# Nanobody design against hydroxyacylglutathione hydrolase GloC

The target is hydroxyacylglutathione hydrolase GloC from Candidatus Acetothermia bacterium.

Target sequence: MVFQVLETPGHTPGSVTFKSGGMLFTGDTLFAGSCGRTDFPGGDWRAMLASLKRLYELPGEFKVYPGHEWTTTLGDERRTNCFMRQALDEA

Starting nanobody, numbered sequentially: QVQLQESGGGLVQAGGSLRLSCKASGIIFRNYLMTWYRQAPGKERELVALIFPGGGPATVDSVKGRFTISRDNVQNTVYLEMNNLKPEDTAVYYCNAFDLSSRDSYWGQGTQVTVSS

Predicted structure:
């Protein structure tokens, strides 16, 4: 049993994503069709874009478990999430 | 010295409920990613649920809707509330604490959950 913790700042400087097998637990970074807010103290939109791009570029398919709301897949979010698309253009 | 102590396991009939606790000492608990794993006889240890330091609970699909993870940062304890238990939930349940800054990881000793049909 192996896991990785990826640094995915943006919502907070310390935000991370927990990766285990075919699962990503994205906390407050990536949501189905959305991403975490960056307008609170410590938030950073450019960091969020970089983090979303990092997640986009992970090889393979993952089931995505956000910190709240609906689960999704990384494939679906790559295709349809406007913030992930923006991350590719601007990060 | 870091110590994680699981408790709350036991024997329960299918459809029943149990609440597991994992009490931590020797860490700044609020800074830790907390997870529950389980290991059934002859199987590999598998992830069940996790909760980030600031909240953000999640459970794997096989227990979604039946298990709930929560944490109490004052009592330095993470909980796994298990409802509608099934025989396939029979396993030793382990908690794990992962320090997001140091990347150190610690395991508890486990607590047995046995679900009879």
């Amino acid at each position: 049993m192996v896991f990785q913790v990826l640094e995915t700042p943006g919502h907070t400087p310390g935000s991370v994503t927990f990766k285990s097998g075919g699962m990503l637990f994205t906390g407050d970074t990536l949501f189905a069709g959305s991403c975490g807010r960056t307008d609170f103290p410590g938030g950073d939109w450019r960091a969020m874009l970089a983090s979303l791009k990092r997640l986009y570029e992970l090889p393979g398919e993952f089931k995505v478990y956000p910190g709240h709301e609906w689960t999704t897949t990384l494939g679906d979010e790559r295709r349809t999430n406007c913030f992930m698309r923006q991350a590719l253009d601007e990060a | 010295q870091v110590q994680l102590q699981e408790s709350g396991g036991g024997l329960v009939q299918a459809g029943g409920s149990l609440r597991l606790s994992c009490k931590a000492s020797g860490i700044i608990f609020r800074n830790y990613l907390m997870t529950w794993y389980r290991q059934a006889p002859g199987k590999e240890r598998e992830l069940v649920a996790l909760i980030f330091p600031g909240g953000g609970p999640a459970t794997v699909d096989s227990v979604k809707g039946r298990f709930t993870i929560s944490r109490d940062n004052v009592q330095n304890t993470v909980y796994l509330e298990m409802n509608n238990l099934k025989p396939e939930d029979t396993a030793v349940y382990y908690c794990n604490a992962f320090d997001l800054s140091s990347r150190d990881s610690y395991w508890g000793q486990g607590t047995q959950v046995t679900v009879s049909s």

All structures and outcomes here are computational predictions about the binding interface, not measurements.

## Trial 1

Q: Binder G56 grazes target G67, and binder P57 grazes target P66 and G67. What does G56->A/P57->D do?

A: The modelled interface deteriorates sharply, leaving no reliable binding position. Added bulk or negative charge may suit this target loop poorly, but the two effects cannot be separated.

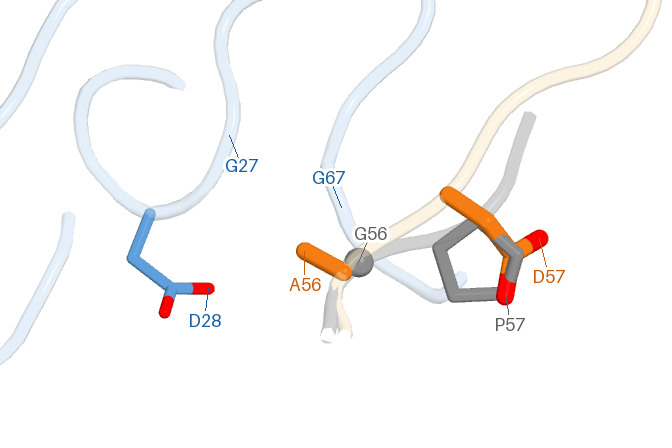
G56->A/P57->D laid onto the earlier pose near target G27, D28 and G67, with old side chains gray, new ones orange and target residues blue. Here and below, any dashes link polar atoms that lie close in one sampled model; the text follows the consensus of the predictions, so the two can differ.

## Trial 2

Q: Binder F98, in CDR3, rests against target strand residues F3 and V5. How does F98->W fare?

A: Computed binding drops steeply, and the nanobody's placement becomes uncertain. The larger indole probably fits poorly where the phenyl ring sits.

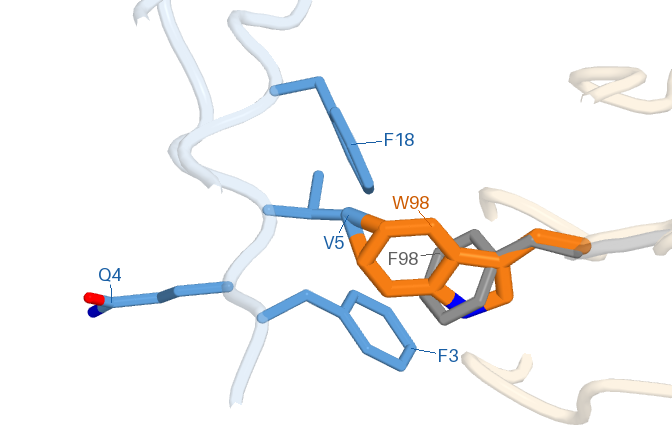
F98->W with target F3, Q4, V5 and F18.

## Trial 3

Q: Binder L33, in CDR1, lies against target F18, while binder S105 brushes target F3. What follows from L33->Y/S105->I?

A: The pair is predicted to be strongly deleterious. No dependable complex emerges; either larger side chain could crowd the target's rings.

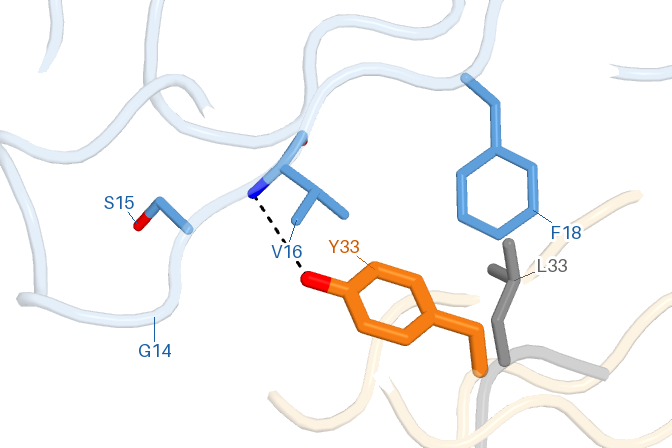
L33->Y with target G14, S15, V16 and F18.

## Trial 4

Q: Binder T59, in CDR2, only skims target Y65. What is the effect of T59->L?

A: Computed binding goes down. Leucine still only skims Y65, while neighboring contacts rearrange: target F18 loses binder T35 and L50 but gains F98 and L100, and binder F52 loses target V16. The cost may therefore be indirect.

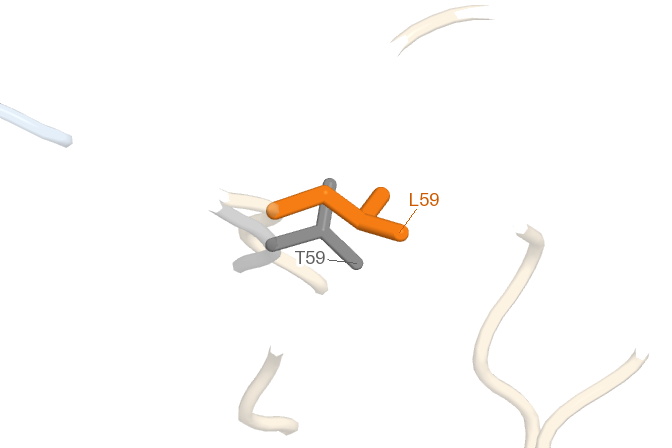
T59->L, with no target residue close enough to draw.

## Trial 5

Q: Binder L50, in CDR2, sits against target F18 and F25, while binder D104 has no lasting target contact. What does L50->I/D104->E do?

A: The modelled interface improves, and both substitutions carry forward. I50 keeps both aromatic partners, E104 makes no stable contact, and binder L47 gains target F18. Isoleucine's branching may refine the hydrophobic fit, although neither substitution is tested alone.

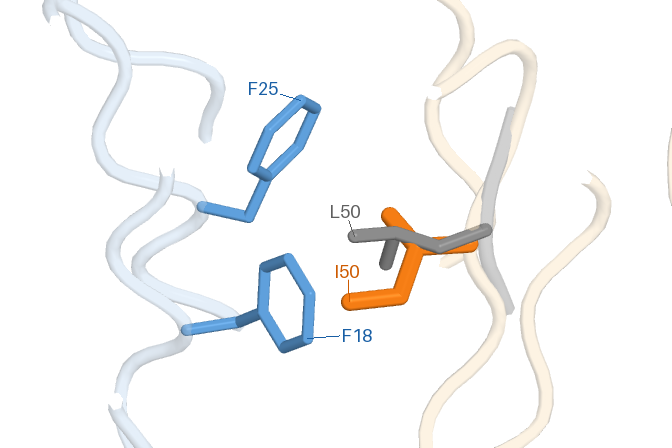
L50->I with target F18 and F25.

## Trial 6

Q: Binder F52, in CDR2, covers target V16, F25 and G27. What happens with F52->A?

A: It is expected to reduce affinity greatly, and no convincing binding position remains. A methyl group probably cannot span the surface that the ring covers.

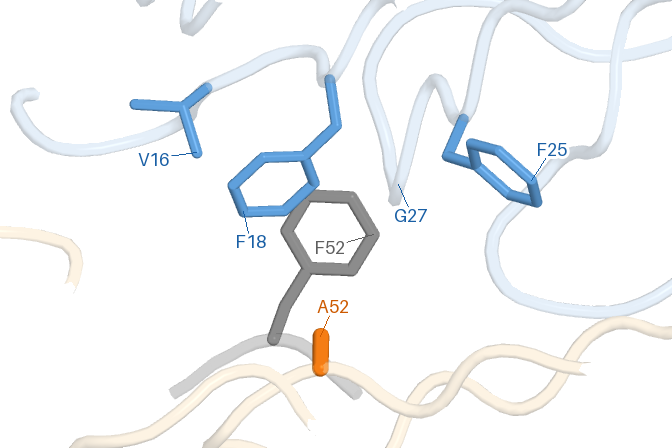
F52->A with target V16, F18, F25 and G27.

## Trial 7

Q: Binder T59 lightly touches target Y65. How does T59->V compare with the best design so far?

A: It is predicted to be neutral, and threonine stays. Valine keeps the same faint contact, perhaps because it closely matches threonine's size and branching.

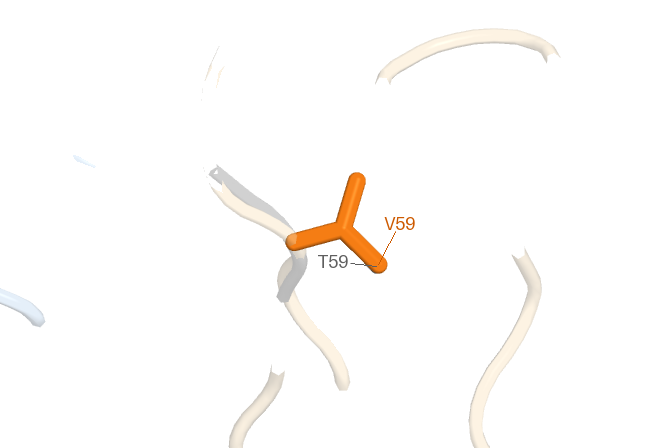
T59->V, with no target residue near enough to show.

## Trial 8

Q: Binder G56 and T59 brush target G67 and Y65, respectively. What comes of G56->S/T59->F?

A: The modelled interface deteriorates. S56 has no consistent target contact, and F59 only grazes target F25 and Y65. The ring seems to add bulk without useful packing, though either substitution could be responsible.

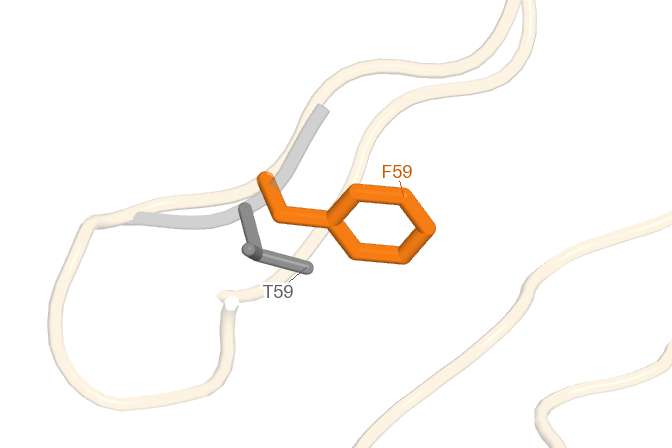
T59->F, with no target residue within drawing range.

## Trial 9

Q: Binder F98 lies against target F3 and V5, and binder R103 just reaches target E7. What does F98->Y/R103->N do?

A: Computed binding falls sharply, and the nanobody shifts. Y98 meets target M1, V2 and F3, hydrogen-bonding to the F3 backbone, while N103 skims V2 and F3. Binder L33, T35 and L47 all lose target F18. New contacts, from binder L33 and I50 to target F3 and binder F52 to target F18, apparently fail to compensate.

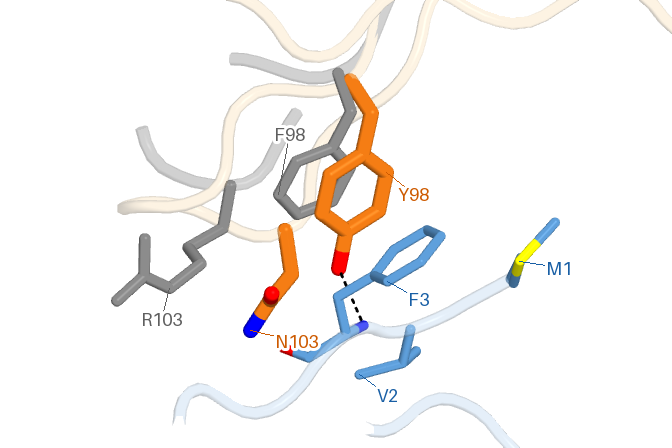
F98->Y/R103->N with target M1, V2 and F3, the old binder laid onto the new pose.

## Trial 10

Q: Binder L100, in CDR3, leans on target V16. How does L100->M fare?

A: The substitution is expected to reduce affinity. Methionine also leans on V16, so the contacts do not explain the loss.

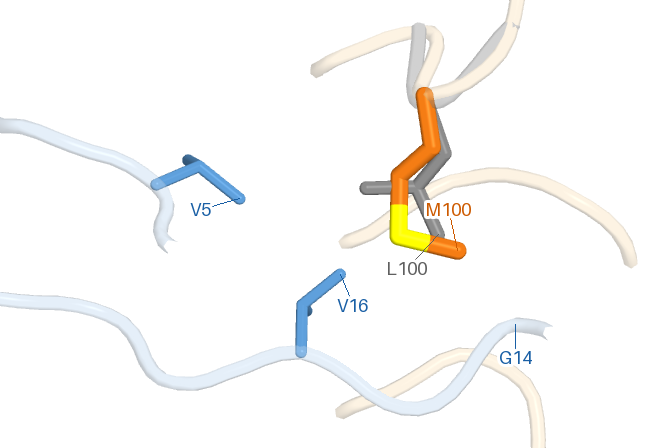
L100->M with target V5, G14 and V16.

## Trial 11

Q: With binder L100 still against target V16, what does L100->N do?

A: Computed binding is essentially unchanged, so leucine stays. Asparagine contacts target V5 and V16 and hydrogen-bonds to target E7, which may offset the cost of placing an amide beside nonpolar residues.

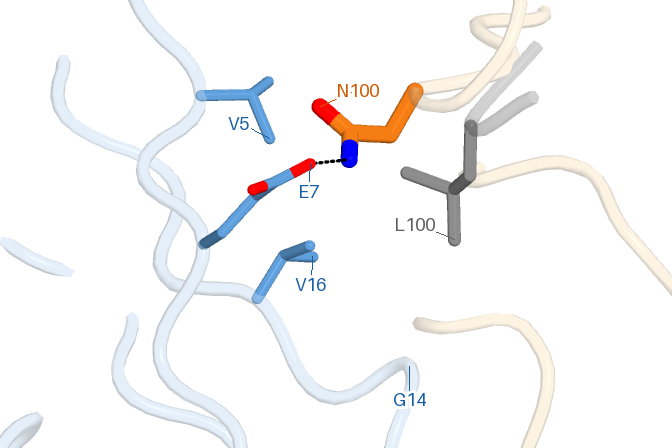
L100->N with target V5, E7, G14 and V16.

## Trial 12

Q: Binder L33 rests on target F18, and binder S105 grazes target F3. What results from L33->S/S105->G?

A: The modelled interface deteriorates severely, with no trustworthy arrangement of the chains. Lost hydrophobic contact with F18 is a plausible cause, but glycine could also loosen CDR3.

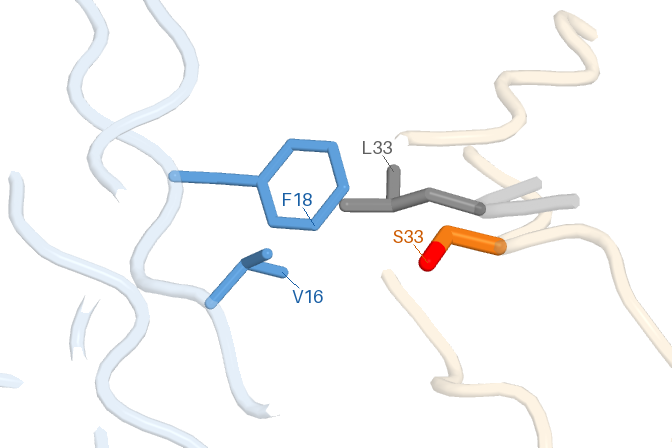
L33->S with target V16 and F18.

## Trial 13

Q: The ring of binder F98 meets target F3 and V5. What is the effect of F98->K?

A: It is predicted to be highly deleterious, and the nanobody cannot be placed reliably. A flexible, charged chain probably replaces a flat ring poorly on this nonpolar patch.

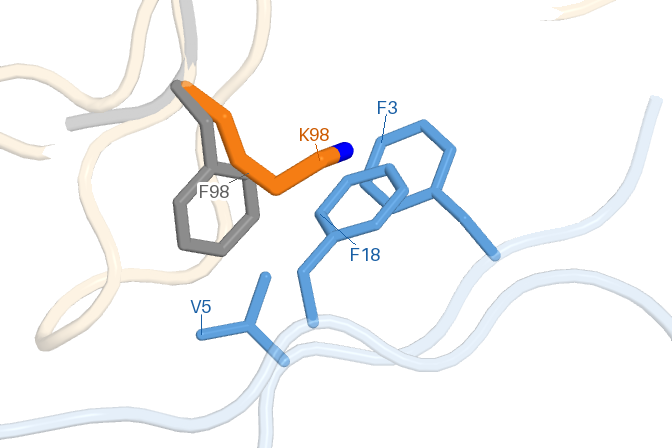
F98->K laid onto the earlier pose, with target F3, V5 and F18.

## Trial 14

Q: In the best design so far, binder R103 makes marginal contact with target E7. What happens with R103->Q?

A: Computed binding goes far down, leaving the complex ill-defined. That faint contact hardly explains so large a loss. Arginine's charge may matter, or its reach, which in the starting design allows a hydrogen bond to the target V5 backbone.

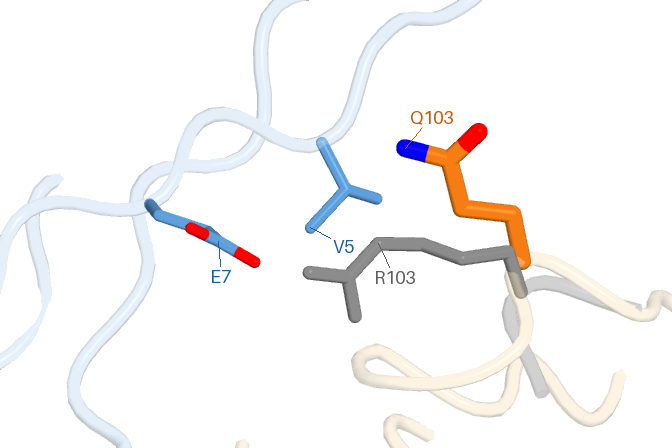
R103->Q laid onto the earlier pose, with target V5 and E7.

## Trial 15

Q: Binder F52 lies across target V16, F25 and G27. How does F52->V fare?

A: A large reduction in affinity is expected, with no credible bound position. Valine is nonpolar but short, so this result, like F52->A, suggests that the ring's size or shape matters.

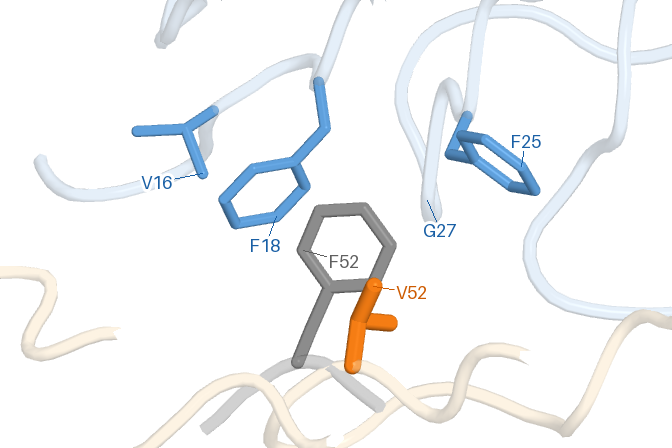
F52->V with target V16, F18, F25 and G27.

## Trial 16

Q: Binder N96, in CDR3, only brushes target F3. What does N96->M do?

A: Computed binding goes up, and the substitution joins the best design so far. Methionine settles against F3, probably because a longer, nonpolar chain suits the ring better than a short amide does.

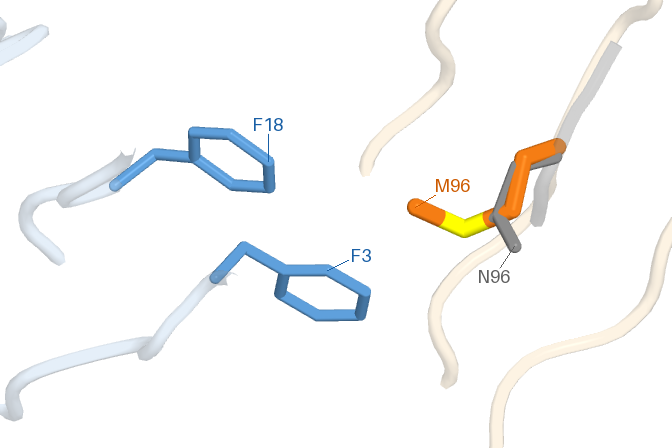
N96->M with target F3 and F18.

## Trial 17

Q: Binder G56 skims target G67, while binder F98 sits on target F3 and V5. What follows from G56->Y/F98->S?

A: Together they are predicted to be strongly deleterious, and the binding position becomes uncertain. Losing the F98 ring is a likely cause, given the earlier substitutions there, but tyrosine may also crowd the target loop.

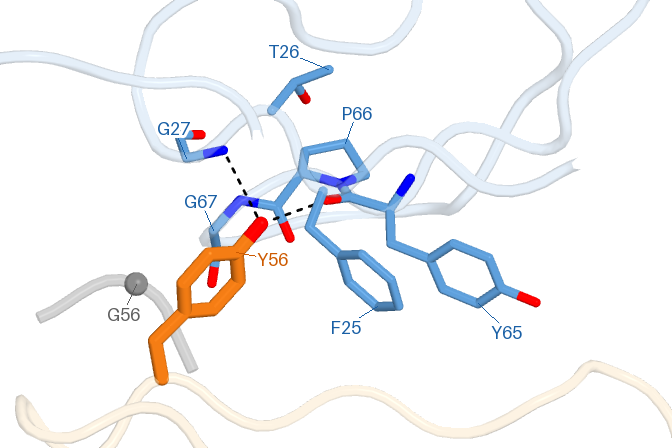
G56->Y with target F25, G27, Y65 and G67.

## Trial 18

Q: Binder P57, in CDR2, lightly touches target loop residues P66 and G67. What is the effect of P57->A?

A: It is expected to enhance affinity and is carried forward. A57 forms a backbone-to-backbone hydrogen bond with target G67. Replacing proline frees a backbone NH and relaxes the chain's geometry, either of which may allow this bond.

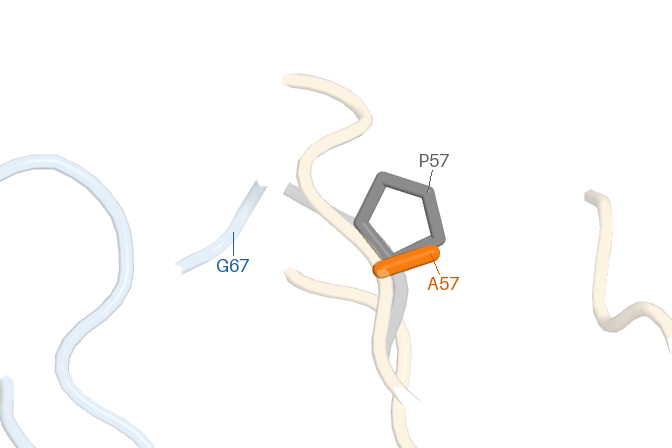
P57->A with target G67.

## Trial 19

Q: Binder L33 sits against target F18. What happens with L33->R?

A: The modelled interface deteriorates drastically, and no reliable complex is found. Burying a long, charged side chain against this hydrophobic surface is probably costly.

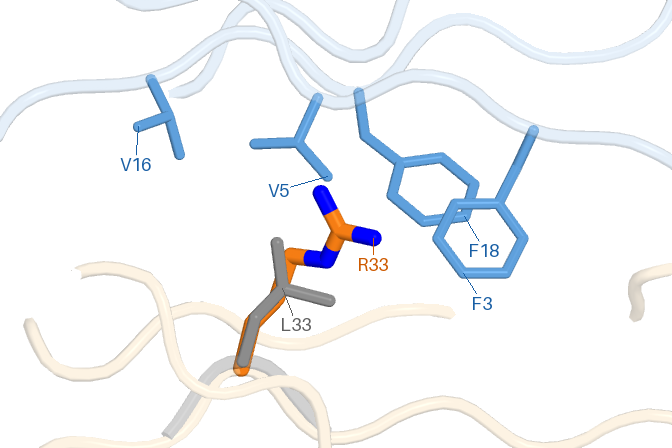
L33->R laid onto the earlier pose, with target F3, V5, V16 and F18.

## What this target wants from a binder

The best design overall comes from trial 18 and carries L50->I/P57->A/N96->M/D104->E. Its interface is confidently predicted, and its computed binding is far better than the starting nanobody's.

Final sequence: QVQLQESGGGLVQAGGSLRLSCKASGIIFRNYLMTWYRQAPGKERELVAIIFPGGGAATVDSVKGRFTISRDNVQNTVYLEMNNLKPEDTAVYYCMAFDLSSRESYWGQGTQVTVSS

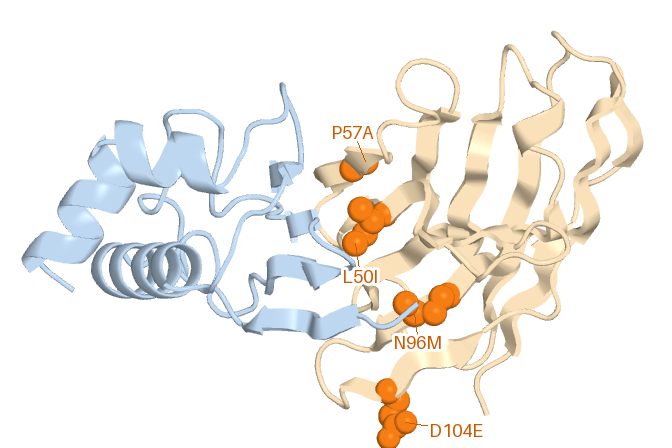
The final complex, with the target pale blue, the binder pale orange and side chains that differ from the start as orange spheres.

The predictions favor closely fitted hydrophobic side chains over the target's strands. Aliphatic binder residues L33, L47 and I50 cover target F18, with L47, I50 and A58 against target F25. Phenylalanine is favored at binder position 52, over target V16, F25 and G27, and at 98, over target F3 and V5. Methionine at binder position 96 adds contact with F3, while position 100 accepts leucine or asparagine beside target V16.

Around this core, the models favor binder A57, hydrogen-bonded to the target G67 backbone, and binder R103, hydrogen-bonded to the target V5 backbone. In the binder's framework, V60 meets target M23, and D61 forms a salt bridge with target K63 and a hydrogen bond with target Y65, although no trial tests these two positions.

The predictions argue against charge at binder positions 33 and 98, a small residue at 52, a larger ring at 98, extra bulk at 59, methionine at 100 and loss of arginine at 103. Binder G56 and S105 change only in unfavorable pairs, so their individual preferences remain unresolved.